The target was a putative phage head-tail adaptor: MDTSRAPSFSVMGIIKKDNGIGGHIEKEEELFKIQGYLDLLTGDETNTNNAFIQESSHILISDYREDISNKNWIIDSKNNRYNIVLVDDPVSMHNHLEIYLKFIGEHNV

The starting antibody Fv, with heavy (HC) and light (LC) chains each numbered sequentially, was: VH: QVQLQQSGPEDVKPGASVKISCKASGYSYSVLPHTWNWVKQSPGKGLEWLAHILLRHLKEYNPSLKSRATLTVDKSSSTVYLELRSLTSEDSSVYYCARASLFGGKKYEIYWGQGTTVTVSS VL: DIVMTQTPSSLPVSLGDQASISCRSSQSLLYSDGNNYLEWYLQKPGQSPKLLIYKASNRASGVPDRFSGSGSGTDFTLKISRVEAEDLGIYYCFQTLSLPPTFGAGTKLELK

The two are predicted to dock like this:
Amino acid sequence: MDTSRAPSFSVMGIIKKDNGIGGHIEKEEELFKIQGYLDLLTGDETNTNNAFIQESSHILISDYREDISNKNWIIDSKNNRYNIVLVDDPVSMHNHLEIYLKFIGEHNV
Amino acid sequence: QVQLQQSGPEDVKPGASVKISCKASGYSYSVLPHTWNWVKQSPGKGLEWLAHILLRHLKEYNPSLKSRATLTVDKSSSTVYLELRSLTSEDSSVYYCARASLFGGKKYEIYWGQGTTVTVSS
Amino acid sequence: DIVMTQTPSSLPVSLGDQASISCRSSQSLLYSDGNNYLEWYLQKPGQSPKLLIYKASNRASGVPDRFSGSGSGTDFTLKISRVEAEDLGIYYCFQTLSLPPTFGAGTKLELK
């Protein structure tokens, strides 16, 4: 009974590109999209000894993947930006990710 | 294995409210993400999905409930509640809770409660 | 709402027969990830529903291999290669692509 469709999110990162003269520039790009469920963290959930979780406003629950880290950030379908605070693989089971996020605001503001 | 125990049968009058509980017990609840679902089965009729709660508090309701339902969860007791208000005879049914895996890293699993009979009679 | 149409409404069989149950949706159940969000359930008399098939063709844990699901888009089939007594009951298809998710009206598998 899989009664919902996980919304899509842009996973952003920095890509080094050849500048055509022997050097490199850094550019912010969408690396890929993920499907997941974005949820608010409550006071009970942020009341913990983990400083990263204490700083977080939201959690994104997604399928497992290896190529996302706190060097990335998330853009939702409404163009809101979330910085990644912590990417957790619970019990190292490779079942799903718990991605702790800090809401920044609307992208470009 | 996860087991779901629902609250006992309800016999109520039209216009009343009921609050049905579904308690999970078993080994794997706290580690794996899951959904809670409520399903209605009327006598001699099929199944109707009523509502779900994903993870902590992401809730969706069937519009057929006409905003008469409220899902709540008590995480400490692994119990979910369905409150139905302004009951009519059309709400006389068996109500099932079901707990399903959210992500497919493992094989998909679903567990059902035993059902709760609600009888609305004047 | 996506309407789910099951045929037949009743399917009389003898033990050992092959059985085939059809489910048609009013809209495609094929999602952009390549999956069809269609499930099959069996409800035996006096019991809660039990999942047989998810994503149109995957058998749930503990479901015998005599059960198979097939189809894509709007047309789906559940087949039982050799009916056993424990297979009797009401079969439901269920779409999970769209809210509200919706059940078919059911197919009663019963002895002749």

All structures and outcomes described here were predicted by computer, and none was measured.

## Design 1: HC His52 and His57

Glutamine went in place of HC His52, which touched and hydrogen-bonded to target Thr3, and serine in place of HC His57, which did the same with target Asp39. The design came out about level in the prediction with the starting antibody, which remained the reference (the best design so far). Both new residues kept the hydrogen bonds but lost the packing, suggesting that a polar partner mattered more here than a ring.

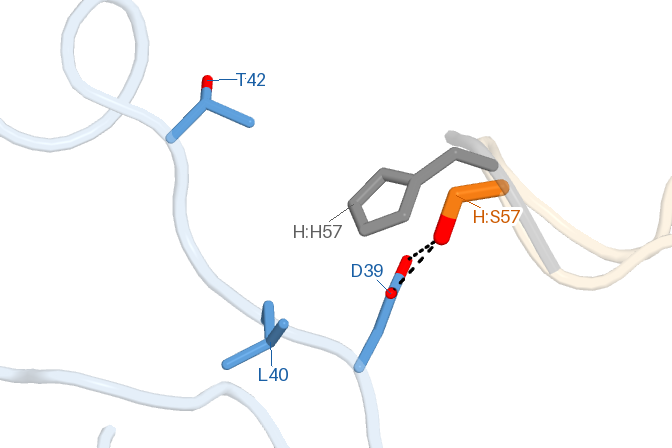
Serine in place of HC His57 near target Asp39, Leu40 and Thr42, with the old side chain gray, the new one orange and the target blue. Each close-up shows one of several predicted models, with close polar atoms joined by dashes; only those that persist from model to model count as bonds in the text.

## Design 2: HC Tyr108

Arginine went in place of HC Tyr108, which lay against target Met1 and hydrogen-bonded to the backbone of Met1 and Asp2. This single mutation came out behind in the prediction. No reliable binding pose emerged, but a flexible, charged side chain was probably a poor substitute for a ring beside methionine.

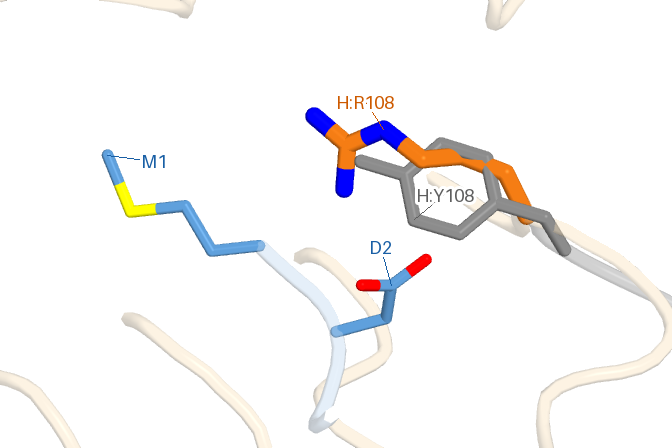
Arginine in place of HC Tyr108, with target Met1 and Asp2.

## Design 3: HC Leu32 and Leu102

This design put histidine in place of HC Leu32, which contacted target Met93 and Asn95, and arginine in place of HC Leu102, which rested on target Tyr37. The prediction placed it behind the reference. Its pose was uncertain, though making nonpolar contacts more polar could have been costly at either site.

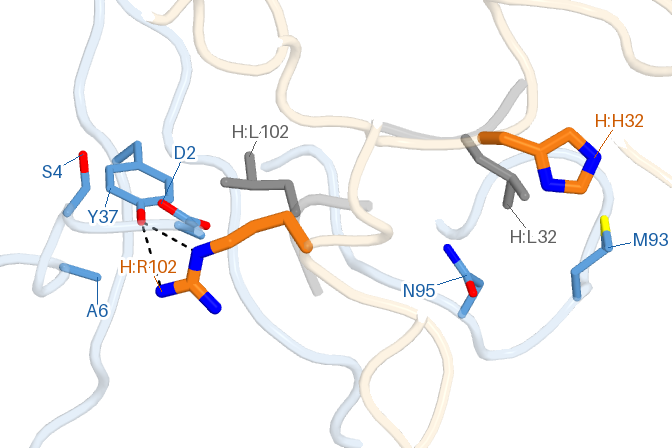
Histidine in place of HC Leu32 and arginine in place of HC Leu102, with target residues including Tyr37, Met93 and Asn95.

## Design 4: LC Tyr37 and Thr96

LC Tyr37, which leaned on target Arg5, became histidine. Tyrosine went in place of LC Thr96, which touched target Met1 and Asp2 and hydrogen-bonded to Arg5 and the Asp2 backbone. The pair came out behind.

The histidine found a hydrogen bond to target Ser4, while the tyrosine merely touched Asp2. HC Tyr108, LC Glu39 and LC Tyr41 also lost hydrogen bonds to the backbone of target Met1 or Asp2. The larger residue at LC 96 may have crowded the target's N-terminus.

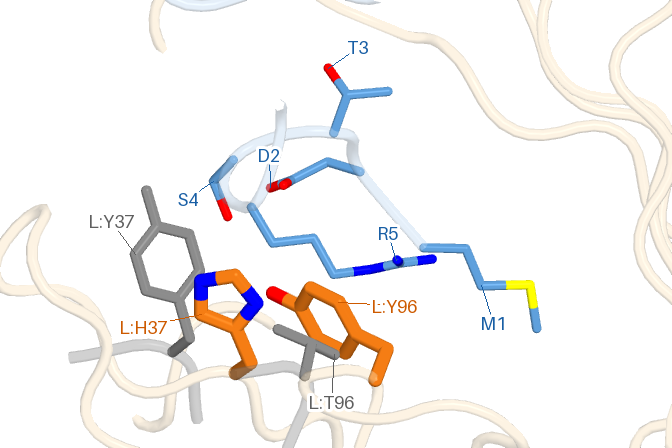
Tyrosine in place of LC Thr96 and histidine in place of LC Tyr37, with target Met1 through Arg5.

## Design 5: HC Asn37 and Ile110

Threonine in place of HC Asn37 was combined with lysine in place of HC Ile110. Both original residues lined the pocket around target Met1. In the prediction this design fell far behind. It could not be positioned with confidence, but burying a lysine charge next to methionine was a plausible penalty, and the shorter threonine may have added to it.

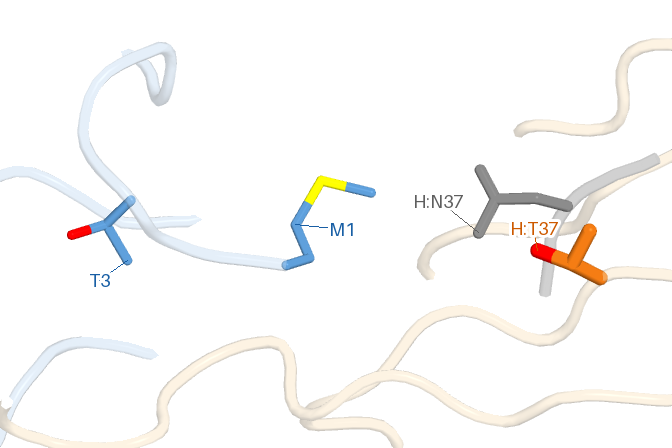
Threonine in place of HC Asn37, with target Met1 and Thr3.

## Design 6: HC Lys106 and LC Thr96

Tyrosine went in place of HC Lys106, which only grazed target Met93, and leucine in place of LC Thr96, the neighbor of target Met1, Asp2 and Arg5. The design came out behind, with no dependable pose. Leucine was bulkier than threonine and lacked its hydroxyl, which may have hurt, though the effects of the two mutations could not be separated.

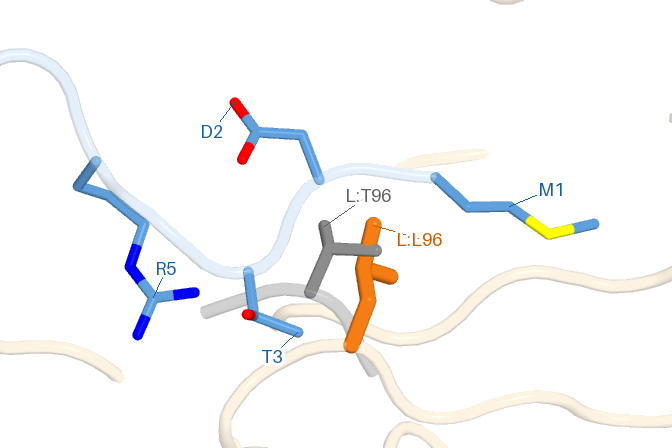
Leucine in place of LC Thr96, with target Met1, Asp2, Thr3 and Arg5.

## Design 7: HC Leu54 and Gly104

Here tyrosine stood in place of HC Leu54, which contacted target Tyr37, and asparagine in place of HC Gly104, at the edge of target Asp63. The result came out far behind the reference. With the pose unresolved, the cause stayed open: the larger ring might not have fitted, or the CDR-H3 loop might have needed glycine's flexibility.

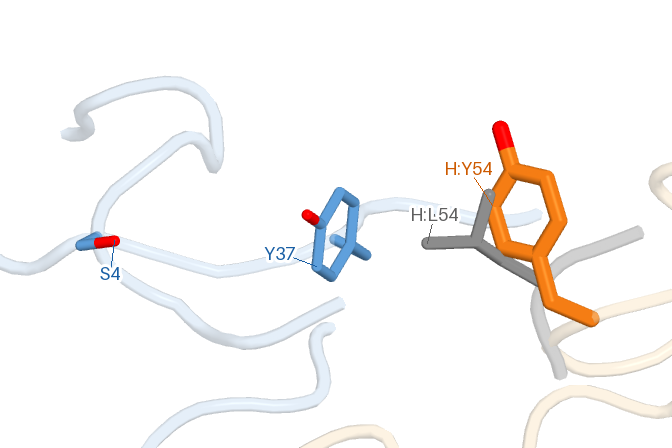
Tyrosine in place of HC Leu54, with target Ser4 and Tyr37.

## Design 8: HC Leu58 and Phe103

Valine went in place of HC Leu58, another neighbor of target Tyr37. Tyrosine went in place of HC Phe103, which nestled among target Tyr37, Ile61, Ser62, Asp63 and His96. The prediction left this design behind and offered no trustworthy pose. The added hydroxyl may have lacked room in a site that phenylalanine already filled, although the valine could also have contributed.

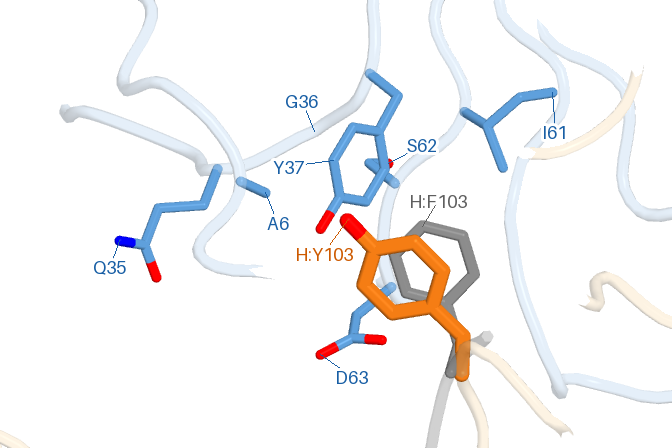
Tyrosine in place of HC Phe103, with target residues including Tyr37, Ile61, Ser62 and Asp63.

## Design 9: HC Phe103 and Ile110

Aspartate in place of HC Phe103, the ring beside target Tyr37 and Ile61, was paired with valine in place of HC Ile110, beside target Met1. This design came out behind, and its placement was doubtful. Aspartate would have removed the aromatic surface and brought a negative charge near target Asp63, while valine may have left a gap by Met1.

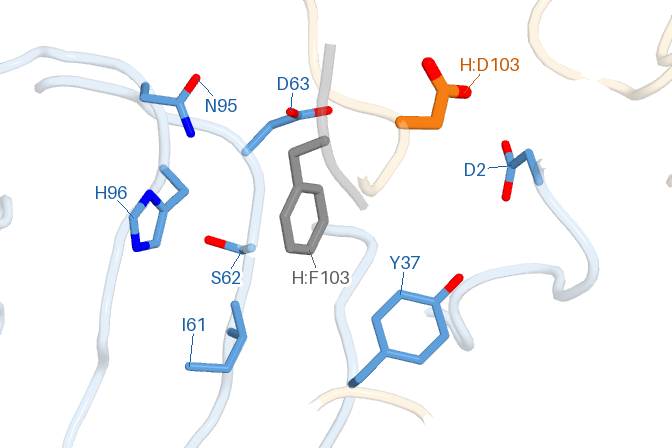
Aspartate in place of HC Phe103, laid onto the reference pose, with target residues including Tyr37, Ile61, Asp63 and His96.

## Design 10: HC Leu58 and Ala100

Asparagine went in place of HC Leu58, which touched target Tyr37, and phenylalanine in place of HC Ala100, which scarcely reached target Met1. The design came out ahead in the prediction and became the reference.

The new ring packed against target Met1 and Asp2, whereas the asparagine only brushed Leu38. HC Arg56 gained a hydrogen bond to the backbone of target Leu40, and HC Tyr108 gave up its bonds to the Met1 and Asp2 backbone. Filling spare room around the methionine was the likeliest benefit, though neither mutation was tested alone.

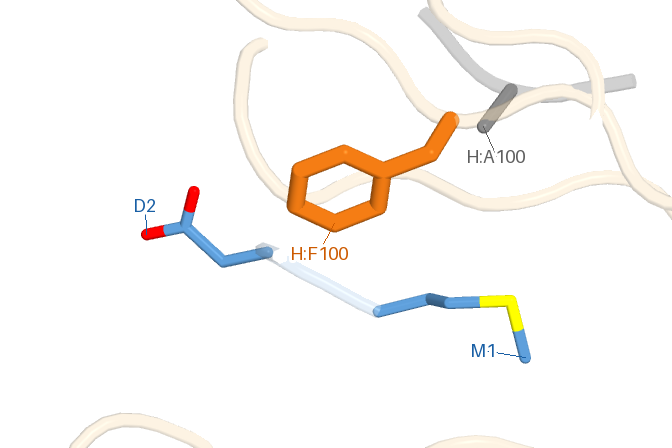
Phenylalanine in place of HC Ala100, with target Met1 and Asp2.

## Design 11: HC Thr35 and LC Leu97

Leucine went in place of HC Thr35, which made only marginal contact with target Met1. Glutamate went in place of LC Leu97, whose backbone hydrogen-bonded to target Arg5. Together they came out ahead, and both were carried into the new reference.

The leucine lay along target Asp2, Thr3 and Ser4, while the glutamate hardly met Arg5 and formed no salt bridge. HC Asn37 gained hydrogen bonds to target Thr3 and the Met1 backbone, and HC Trp49 now touched Thr3. A snugger fit around the N-terminus apparently outweighed the loss of polar contacts from HC Arg56 to target Asp39 and Leu40, and from HC Gly104 to target Asp63.

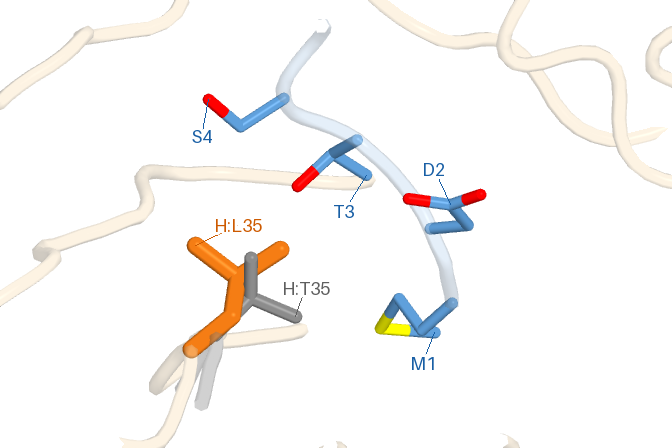
Leucine in place of HC Thr35, with target Met1 through Ser4.

## Design 12: LC Tyr31 and Phe94

This design had aspartate in place of LC Tyr31, which lay against target Arg5, and valine in place of LC Phe94, which contacted target Met1 and Thr3. It came out behind the reference.

The aspartate formed a salt bridge with Arg5, and the valine kept Met1 but lost Thr3. Nearby packing was reshuffled: HC Trp49 and LC Tyr41 reached target Met1 as HC Val39 left it. The salt bridge seemingly did not repay the loss of the aromatic rings.

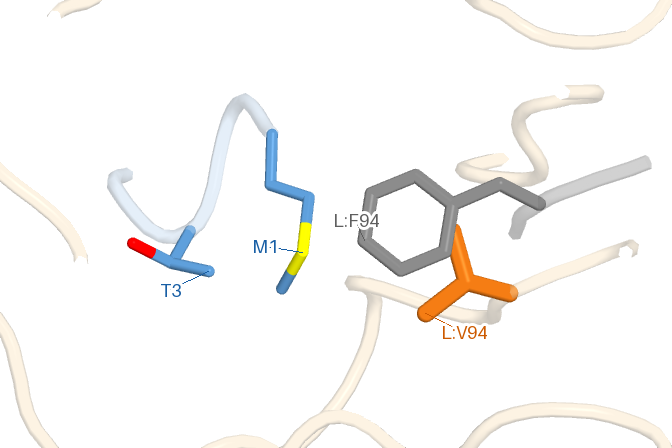
Valine in place of LC Phe94, with target Met1 and Thr3.

## Design 13: HC Phe103 and LC Thr96

Tryptophan went in place of HC Phe103, in the site bounded by target Tyr37, Ile61 and His96. Isoleucine went in place of LC Thr96, which by now touched target Asp2 and Thr3 and hydrogen-bonded to Asp2 and Arg5. The design came out far behind in the prediction.

The pose shifted. Tryptophan reached target Thr3 and Asn95 but left Tyr37, and isoleucine kept only its backbone hydrogen bond to Arg5. HC Leu35 slid from target Asp2, Thr3 and Ser4 onto Met1. Extra bulk at either mutated site probably unseated the N-terminus, despite a new salt bridge between LC Lys55 and target Asp2.

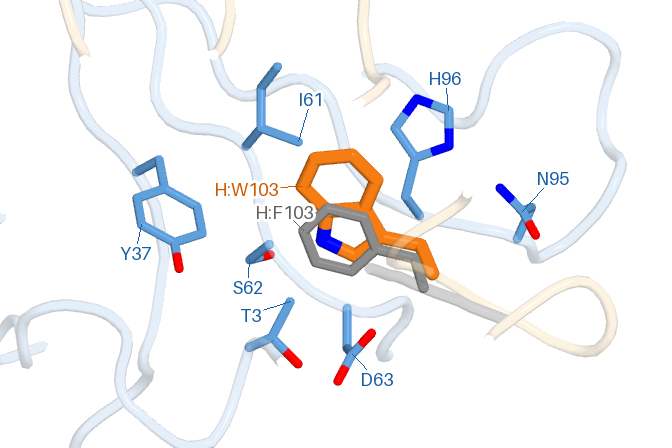
Tryptophan in place of HC Phe103, with target residues including Thr3, Tyr37, Ile61, Asn95 and His96.

## Design 14: HC Pro33

Valine went in place of HC Pro33, which rested on target Ile61 and His96. On its own, this mutation came out ahead and was kept.

Valine touched the same residues, but HC Tyr29 gained packing against target Asn95 and His96, while HC His57 lost a hydrogen bond to the target's Leu40 backbone. Removing proline's constraint may have let CDR-H1 settle closer to the target.

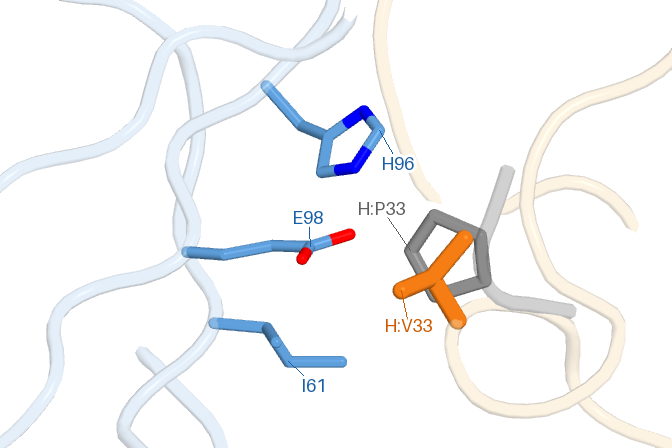
Valine in place of HC Pro33, with target Ile61, His96 and Glu98.

## What the predictions favored

Design 14 was the best overall, far ahead of the start in the prediction and with a confidently modelled interface. It carried HC Val33, Leu35, Asn58 and Phe100, and LC Glu97.

Its sequence was: VH: QVQLQQSGPEDVKPGASVKISCKASGYSYSVLVHLWNWVKQSPGKGLEWLAHILLRHNKEYNPSLKSRATLTVDKSSSTVYLELRSLTSEDSSVYYCARFSLFGGKKYEIYWGQGTTVTVSS VL: DIVMTQTPSSLPVSLGDQASISCRSSQSLLYSDGNNYLEWYLQKPGQSPKLLIYKASNRASGVPDRFSGSGSGTDFTLKISRVEAEDLGIYYCFQTESLPPTFGAGTKLELK

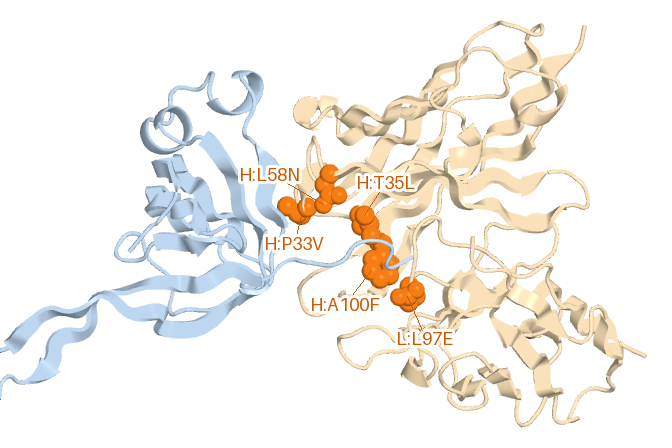
The whole final complex, with the target pale blue, the binder pale orange and side chains that differ from the start as orange spheres.

The predictions favored enclosing the target's N-terminus between the two chains. Nonpolar HC Phe100, Val39 and Trp112 and LC Phe94 surrounded Met1, and HC Leu35 covered Asp2 through Ser4. Polar HC Asn37 and His52 and LC Glu39, Tyr41 and Thr96 supplied hydrogen bonds along this segment, while LC Tyr31 and Tyr37 flanked target Arg5.

On the patch formed by target Tyr37, Ile61 and His96, the predictions favored phenylalanine at HC 103, with aliphatic side chains at HC 33, 54, 55 and 102. At the acidic rim, HC His57 hydrogen-bonded to target Asp39, and HC Arg56 and Lys107 paired with target Glu45 and Asp63, respectively.

The predictions argued against positive charge beside target Met1, larger residues at LC 96, replacing HC Phe103 and trading aromatic packing for a salt bridge. Most of these warnings rested on paired mutations, so they were less certain for any single position.